Antibody variants against ABC-three component system middle component 6

The target was ABC-three component system middle component 6, from Pseudomonadaceae.

Target sequence: MSMLTLDSDPVLNPVNIGAELISFMLSKESNRFQLDDLYRFVQGRFSVSYDVFAYTMDWLYLIGAVDMDERGVVQYAP

Starting antibody Fv, numbered sequentially along each chain: VH: QVQLVQSGAEVKKPGASVKVSCKAFGYTSYHDSIHWVRQAPGQGLEWVGWISPKYGDTRYAQKFQGRVTMTRDTSISTAYMELSRLRSDDTAVYYCARSRMFMQGALYSWGQGTMVTVSS VL: DIQMTQSPSSVSASVGDRVTIACQASQYFYNIHNWYQQRPGKAPQLLIYKANILKSGVPSRFSGSGSGTDFTLTINSLQPEDFATYYCQQATPLDLTFGGGTKLEIK

Predicted starting complex, target first:
Amino acid sequence: MSMLTLDSDPVLNPVNIGAELISFMLSKESNRFQLDDLYRFVQGRFSVSYDVFAYTMDWLYLIGAVDMDERGVVQYAP
Amino acid sequence: QVQLVQSGAEVKKPGASVKVSCKAFGYTSYHDSIHWVRQAPGQGLEWVGWISPKYGDTRYAQKFQGRVTMTRDTSISTAYMELSRLRSDDTAVYYCARSRMFMQGALYSWGQGTMVTVSS
Amino acid sequence: DIQMTQSPSSVSASVGDRVTIACQASQYFYNIHNWYQQRPGKAPQLLIYKANILKSGVPSRFSGSGSGTDFTLTINSLQPEDFATYYCQQATPLDLTFGGGTKLEIK
Repeated sequence: MSMLTLDSDPVLNPVNIGAELISFMLSKESNRFQLDDLYRFVQGRFSVSYDVFAYTMDWLYLIGAVDMDERGVVQYAP
Repeated sequence: QVQLVQSGAEVKKPGASVKVSCKAFGYTSYHDSIHWVRQAPGQGLEWVGWISPKYGDTRYAQKFQGRVTMTRDTSISTAYMELSRLRSDDTAVYYCARSRMFMQGALYSWGQGTMVTVSS
Repeated sequence: DIQMTQSPSSVSASVGDRVTIACQASQYFYNIHNWYQQRPGKAPQLLIYKANILKSGVPSRFSGSGSGTDFTLTINSLQPEDFATYYCQQATPLDLTFGGGTKLEIK
């Protein structure tokens, strides 16, 4: 079943997921990423639904850690 | 640029179900989410839930759990909201709207609304 | 679970006035706060996102501010076309929540 399920787990807050996303992006030679690849990474690491991933990405964007070009490609923005 | 066009007005009796469609025309972002928001006559906006068209994931407001189902057909760029066991207080205009990543949950594009009237 | 308290529920003002609408969230959620305008008989339209960023095409007389749980929408030099109802909105990972609305009536 692909229905969304929420857990009250401190590891699911955007700081933890965001840190792992930043580490993942920094481990690669490119700093340009498709959203789908980032989602697959987060889903594999944390078993979270798309809404938790999207919220985390919004938070990373809000604090200036990532940016997105006009085609929807994500960049790490140090 | 992107237009969301909804199905026409519906009149239903209590206990029935209604299914409203929302078709995207023009450019469509694969990663956008479709939200459903309703507005009873003379009242404010009430979020019903959302669906990710790409992944099929959904989330419903607690008030609608068990009565609402959101689906999509990506081959025709259409999202659906079905509300069952209708009551008179479900009478409202039902809007679909799009959110886009990095816009902090903002509903940047809205359909024209579908009036659903529930009466005997 | 978030409640959005929006005030005032209505306001009457004259063309050229400065109007401020307040919105208070019951919990802090990273300044994810948006504003909508709904003209009579029309769907809502996004006005401001991320608390203070105007959507493309929105006149500069509109501005948003605030952080944490307290947010404001300000209209400088009110125009006749600004007659509408205004809604604030906040998003969490779980849901979206709208304020109760502020009806702006032009004298």

All structures were computed, and the effect of each edit was judged from the predicted interface rather than measured.

1. Heavy-chain Y55->I/F102->L made the modelled interface deteriorate relative to the starting design. Heavy-chain Y55, in CDR-H2, had hydrogen-bonded to target D36 and rested against target Y39 and Y50. Heavy-chain F102, in CDR-H3, had lain among target M57, D58, Y61 and M68, with its backbone hydrogen-bonded to D58. Both edits replaced an aromatic ring with a smaller aliphatic group, but the candidate had no reliable pose, and their effects could not be separated. The starting design remained the running best.

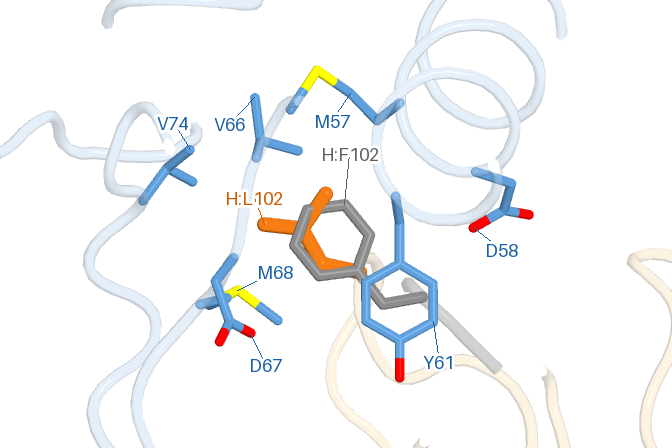
Heavy-chain F102->L near target M57, D58, Y61 and M68, with the old side chain in gray, the new one in orange and target residues in blue. These views use one predicted model apiece and draw its polar contacts as dashes; a bond that most other predictions lack is treated as absent in the text.

2. With heavy-chain F102->Y alone, the modelled interface deteriorated. Tyrosine keeps the ring and adds only a hydroxyl, which needs water or a hydrogen-bonding partner. The largely nonpolar surroundings of target M57, Y61 and M68 may have offered it neither a partner nor room, although the pose was too uncertain to confirm this. The edit was not kept.

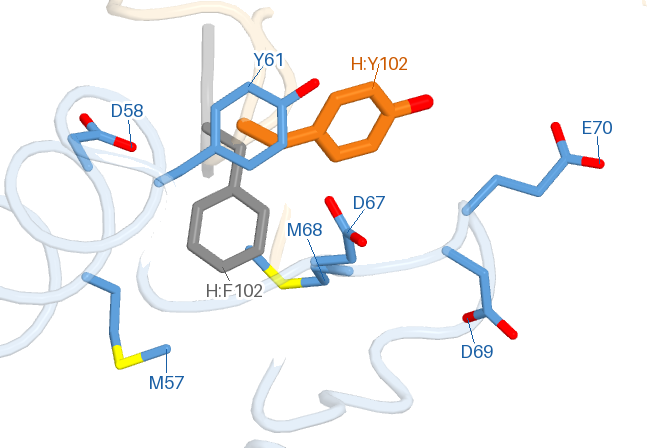
Heavy-chain F102->Y beside target M57, D58, Y61 and M68.

3. Light-chain Y30->R, in CDR-L1, caused the modelled interface to deteriorate. The tyrosine had leaned against target W59, bringing aromatic surfaces together. Arginine can also lie against tryptophan, but it is charged and flexible, and was perhaps a poorer match for this patch. Its placement could not be established, and the tyrosine stayed.

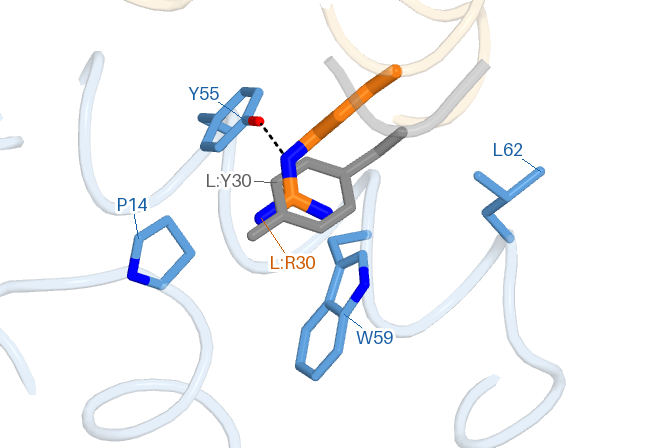
Light-chain Y30->R with target P14, Y55, W59 and L62.

4. The next candidate carried heavy-chain Y55->M, and its modelled interface deteriorated. Methionine is hydrophobic, but has neither the hydroxyl that had bonded to target D36 nor the flat ring that had met target Y39 and Y50. No dependable pose emerged, so the loss of those features was only a plausible explanation. Unlike candidate 1, this edit showed that the position was sensitive on its own. The running best was unchanged.

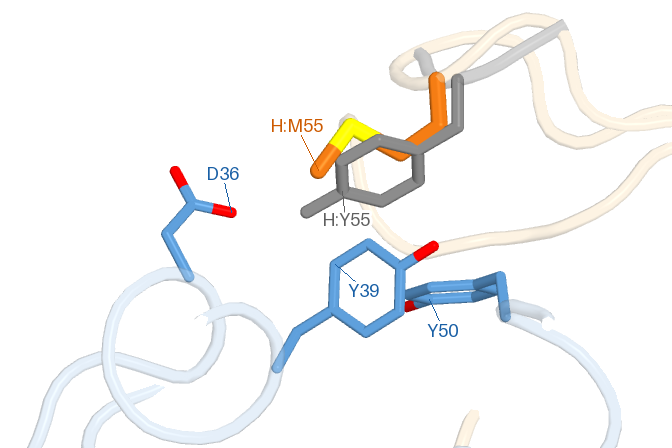
Heavy-chain Y55->M alongside target D36, Y39 and Y50.

5. After heavy-chain R59->N, in CDR-H2, the modelled interface deteriorated. The arginine had formed a salt bridge with target D51. Asparagine is neutral and much shorter, so it could not reproduce that pairing of charges. This probably accounted for the result, though the candidate's own contacts were unresolved. Arginine was retained.

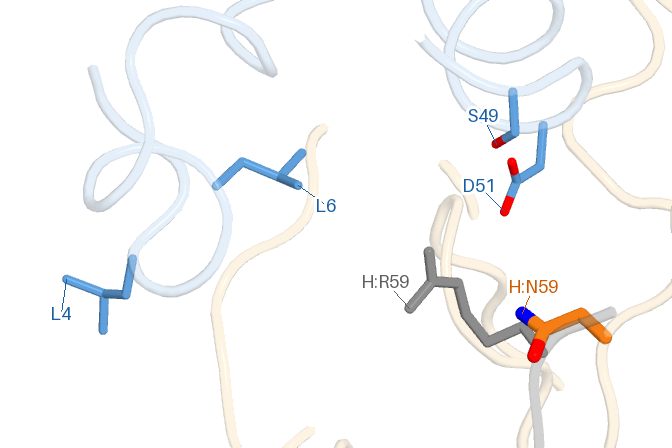
Heavy-chain R59->N shown with target L4, L6, S49 and D51.

6. Heavy-chain M101->L/F102->V changed neighbouring CDR-H3 residues, and the modelled interface deteriorated. The methionine had reached across target L35, Y50, F53, A54 and M57, a mostly hydrophobic surface. Both replacements were nonpolar too, but valine offered far less surface than phenylalanine for covering target Y61 and M68. The pose was uncertain, and this candidate alone could not show which edit was responsible. The pair was set aside.

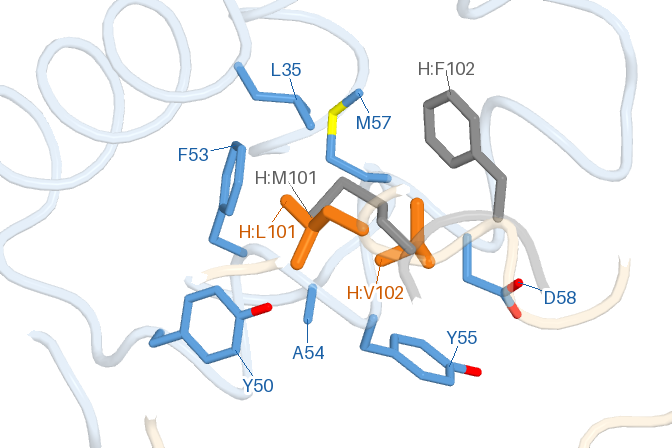
Heavy-chain M101->L/F102->V among target L35, Y50, F53, A54, M57 and D58.

7. Under heavy-chain M101->L/F102->G, the modelled interface deteriorated. Glycine removed the side chain that had met target M57, Y61 and M68, and may also have loosened the backbone that had bonded to target D58. There was no trustworthy pose in which to check either idea, and the two edits were again confounded. The starting design was still the running best.

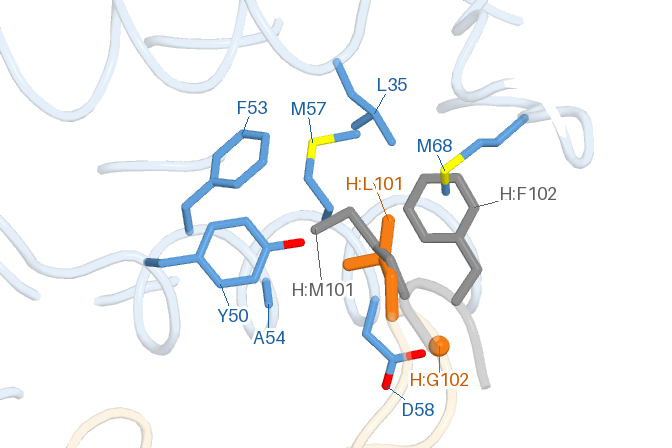
Heavy-chain M101->L/F102->G near target L35, A54, M57, D58 and M68.

8. Heavy-chain F102->N led the modelled interface to deteriorate. A small polar amide is costly to bury and cannot cover methionine and tyrosine side chains as a phenyl ring does. Although this candidate could not be placed with confidence, its result agreed with the earlier ones in suggesting that the site preferred a large, wholly nonpolar ring. Phenylalanine stayed.

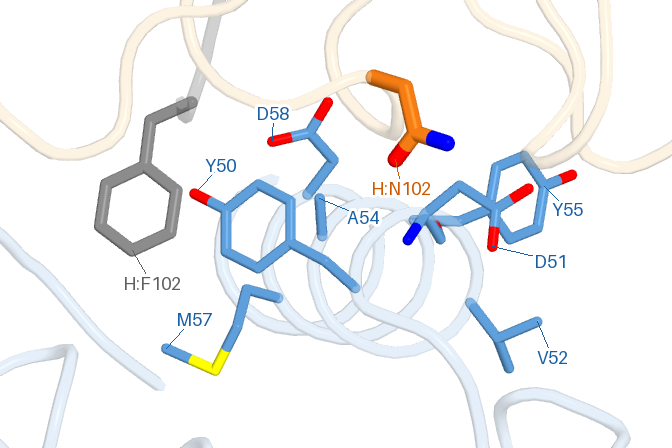
Heavy-chain F102->N laid onto the earlier design's pose, with target A54, Y55, M57 and D58.

9. With heavy-chain M101->L by itself, the modelled interface improved. Leucine kept the contacts with target L35 and A54, gave up those with target Y50, F53 and M57, and reached target M68. Elsewhere, light-chain Y30 gained contact with target V15. Leucine is branched and less flexible than methionine, so it may have fitted this hydrophobic surface at a smaller cost in mobility. The result also pointed to the loss of heavy-chain F102 as the likely problem in candidates 6 and 7. This candidate became the running best.

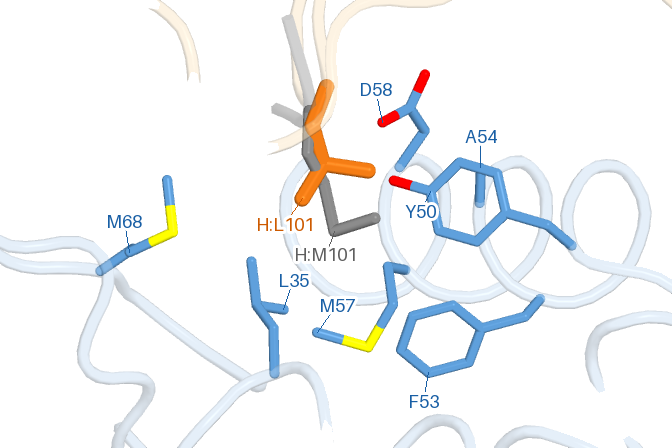
Heavy-chain M101->L with target L35, Y50, F53, A54, M57 and M68.

10. Heavy-chain F102->E, made on the new running best, caused the modelled interface to deteriorate sharply. The ring had been nestled against target M57, Y61 and M68, with the backbone still bonded to target D58. Glutamate would bring a negative charge into that nonpolar patch, close to an aspartate. Burial of charge and repulsion were both plausible causes, but no firm pose was available to distinguish them. The edit was dropped.

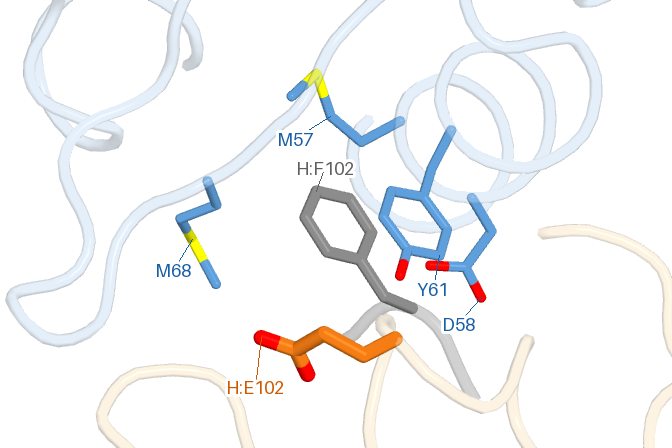
Heavy-chain F102->E laid onto the earlier design's pose, beside target M57, D58, Y61 and M68.

11. The candidate with heavy-chain G105->K, in CDR-H3, improved the modelled interface greatly. Glycine had only grazed target D58, whereas lysine lay against target Y55. Heavy-chain S52 also regained contact with target Y50, while heavy-chain D57 stopped packing against that residue and light-chain Y30 lost target V15. Lysine formed no salt bridge here despite the acidic residues nearby, so the benefit may have come from its long hydrocarbon stem covering the target's ring. Replacing glycine could also have steadied the loop. The edit was carried forward with heavy-chain M101->L.

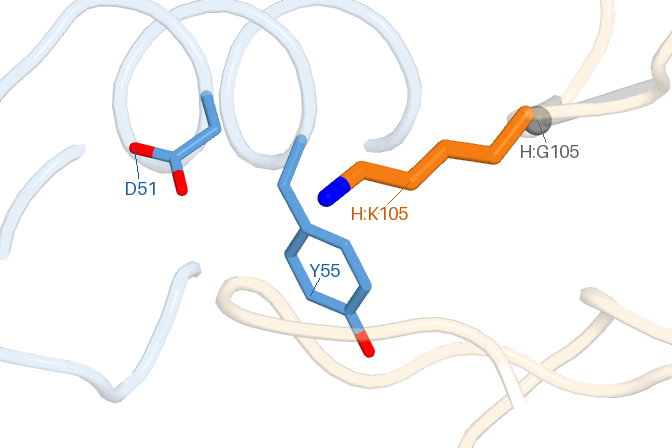
Heavy-chain G105->K next to target D51 and Y55.

12. Heavy-chain D57->E/light-chain I32->L improved the modelled interface. In CDR-H2, the aspartate had touched target S49 and hydrogen-bonded to target Y39 and the backbone of target Y50. Glutamate, longer by a methylene group, kept these contacts, added a hydrogen bond to target Q43 and settled against target Y39. In CDR-L1, isoleucine had contacted target Y55, whereas the differently branched leucine met target L62.

Other contacts shifted as well. Heavy-chain K105 gained a hydrogen bond to the backbone of target D51, and its own backbone bonded to target D58. Light-chain Y30 recovered target V15, while heavy-chain S52 lost target Y50. Heavy-chain Q104 no longer pressed against target D58 or bonded to that residue's backbone. Either the added polar reach or the altered hydrophobic fit could have helped, but neither edit was tested alone. Both entered the running best.

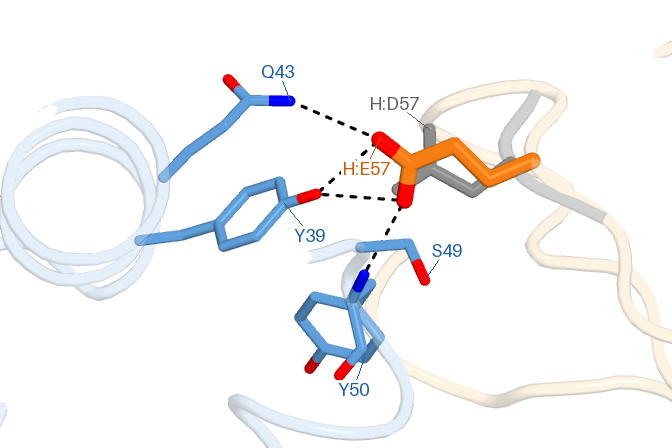
Heavy-chain D57->E among target Y39, Q43, S49 and Y50.

13. With heavy-chain Y30->R/Y55->T, the modelled interface deteriorated severely. Heavy-chain Y30, in CDR-H1, had made only a glancing contact with target D36. Heavy-chain Y55 had still been hydrogen-bonded to that aspartate and lying against target Y39 and Y50. Threonine has a hydroxyl but lacks tyrosine's ring and reach, so this edit was a reasonable suspect in light of candidate 4. The pose was unreliable, however, and the arginine could have contributed. Neither edit was kept.

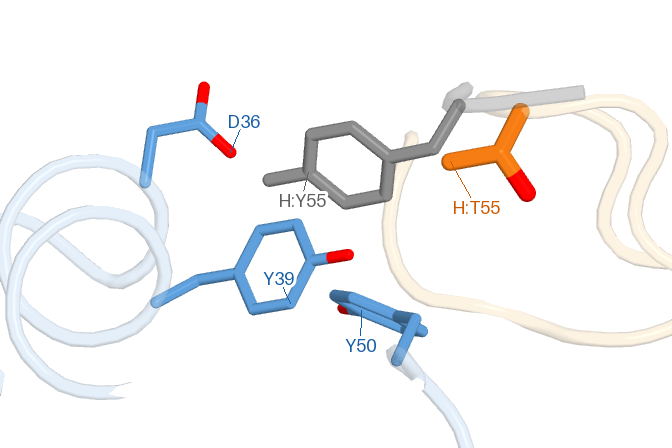
Heavy-chain Y55->T with target D36, Y39 and Y50.

14. Heavy-chain K54->Y/F102->G made the modelled interface deteriorate greatly. The CDR-H2 lysine, which had formed a salt bridge with target D36 in the starting design, only brushed it in the running best. The phenylalanine had been lodged against target M57, Y61, V66 and M68. Emptying that site would fit the earlier results, but the candidate's placement was uncertain and the lysine edit was never isolated. The running best stood.

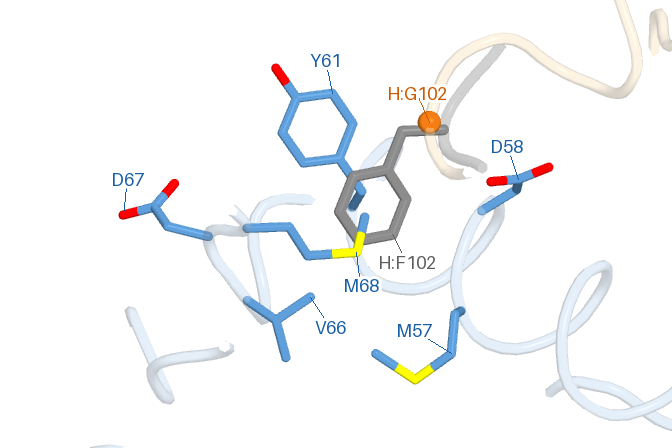
Heavy-chain F102->G beside target M57, D58, Y61, V66 and M68.

15. Light-chain Q27->F, in CDR-L1, left the modelled interface essentially unchanged. Glutamine had scarcely reached target M3, while phenylalanine rested on target L6. The new contact was chemically sensible, and the contacts alone did not explain why it brought no gain. The edit was not carried forward.

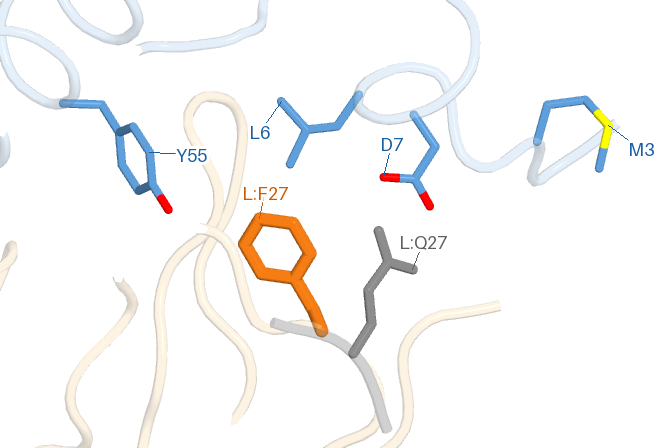
Light-chain Q27->F near target M3, L6, D7 and Y55.

Candidate 12 was the best overall, combining heavy-chain D57->E/M101->L/G105->K with light-chain I32->L. Its modelled interface was greatly improved over the start and was predicted with confidence.

Final sequence: VH: QVQLVQSGAEVKKPGASVKVSCKAFGYTSYHDSIHWVRQAPGQGLEWVGWISPKYGETRYAQKFQGRVTMTRDTSISTAYMELSRLRSDDTAVYYCARSRLFMQKALYSWGQGTMVTVSS VL: DIQMTQSPSSVSASVGDRVTIACQASQYFYNLHNWYQQRPGKAPQLLIYKANILKSGVPSRFSGSGSGTDFTLTINSLQPEDFATYYCQQATPLDLTFGGGTKLEIK

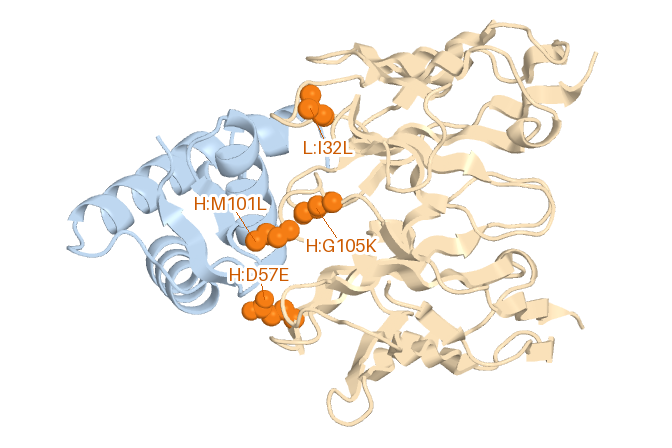
The whole final complex, with the target in pale blue, the binder in pale orange and the side chains that differ from the start as orange spheres.

Against this target, the predictions favored a CDR-H3 that covered hydrophobic helical surface and hydrogen-bonded through its backbone to target D58. They preferred leucine at heavy-chain 101, against target L35, A54, M57 and M68, and phenylalanine at heavy-chain 102, against target M57, Y61, V66 and M68. At heavy-chain 105, a long lysine side chain lying on target Y55 did far better than glycine.

In CDR-H2, they favored side chains with both polarity and reach: heavy-chain Y55 for target D36 and the adjacent rings, and positively charged heavy-chain R59 for target D51. Aromatic light-chain Y30 suited the patch around target W59. Heavy-chain E57, reaching target Y39 and Q43, and light-chain L32, meeting target L62, were supported only as a pair.

The predictions argued against giving up the tyrosine at heavy-chain 55, shortening and neutralizing heavy-chain R59, or placing arginine at light-chain 30. Most consistently, they disfavored replacing heavy-chain F102, where even an added hydroxyl made the modelled interface deteriorate.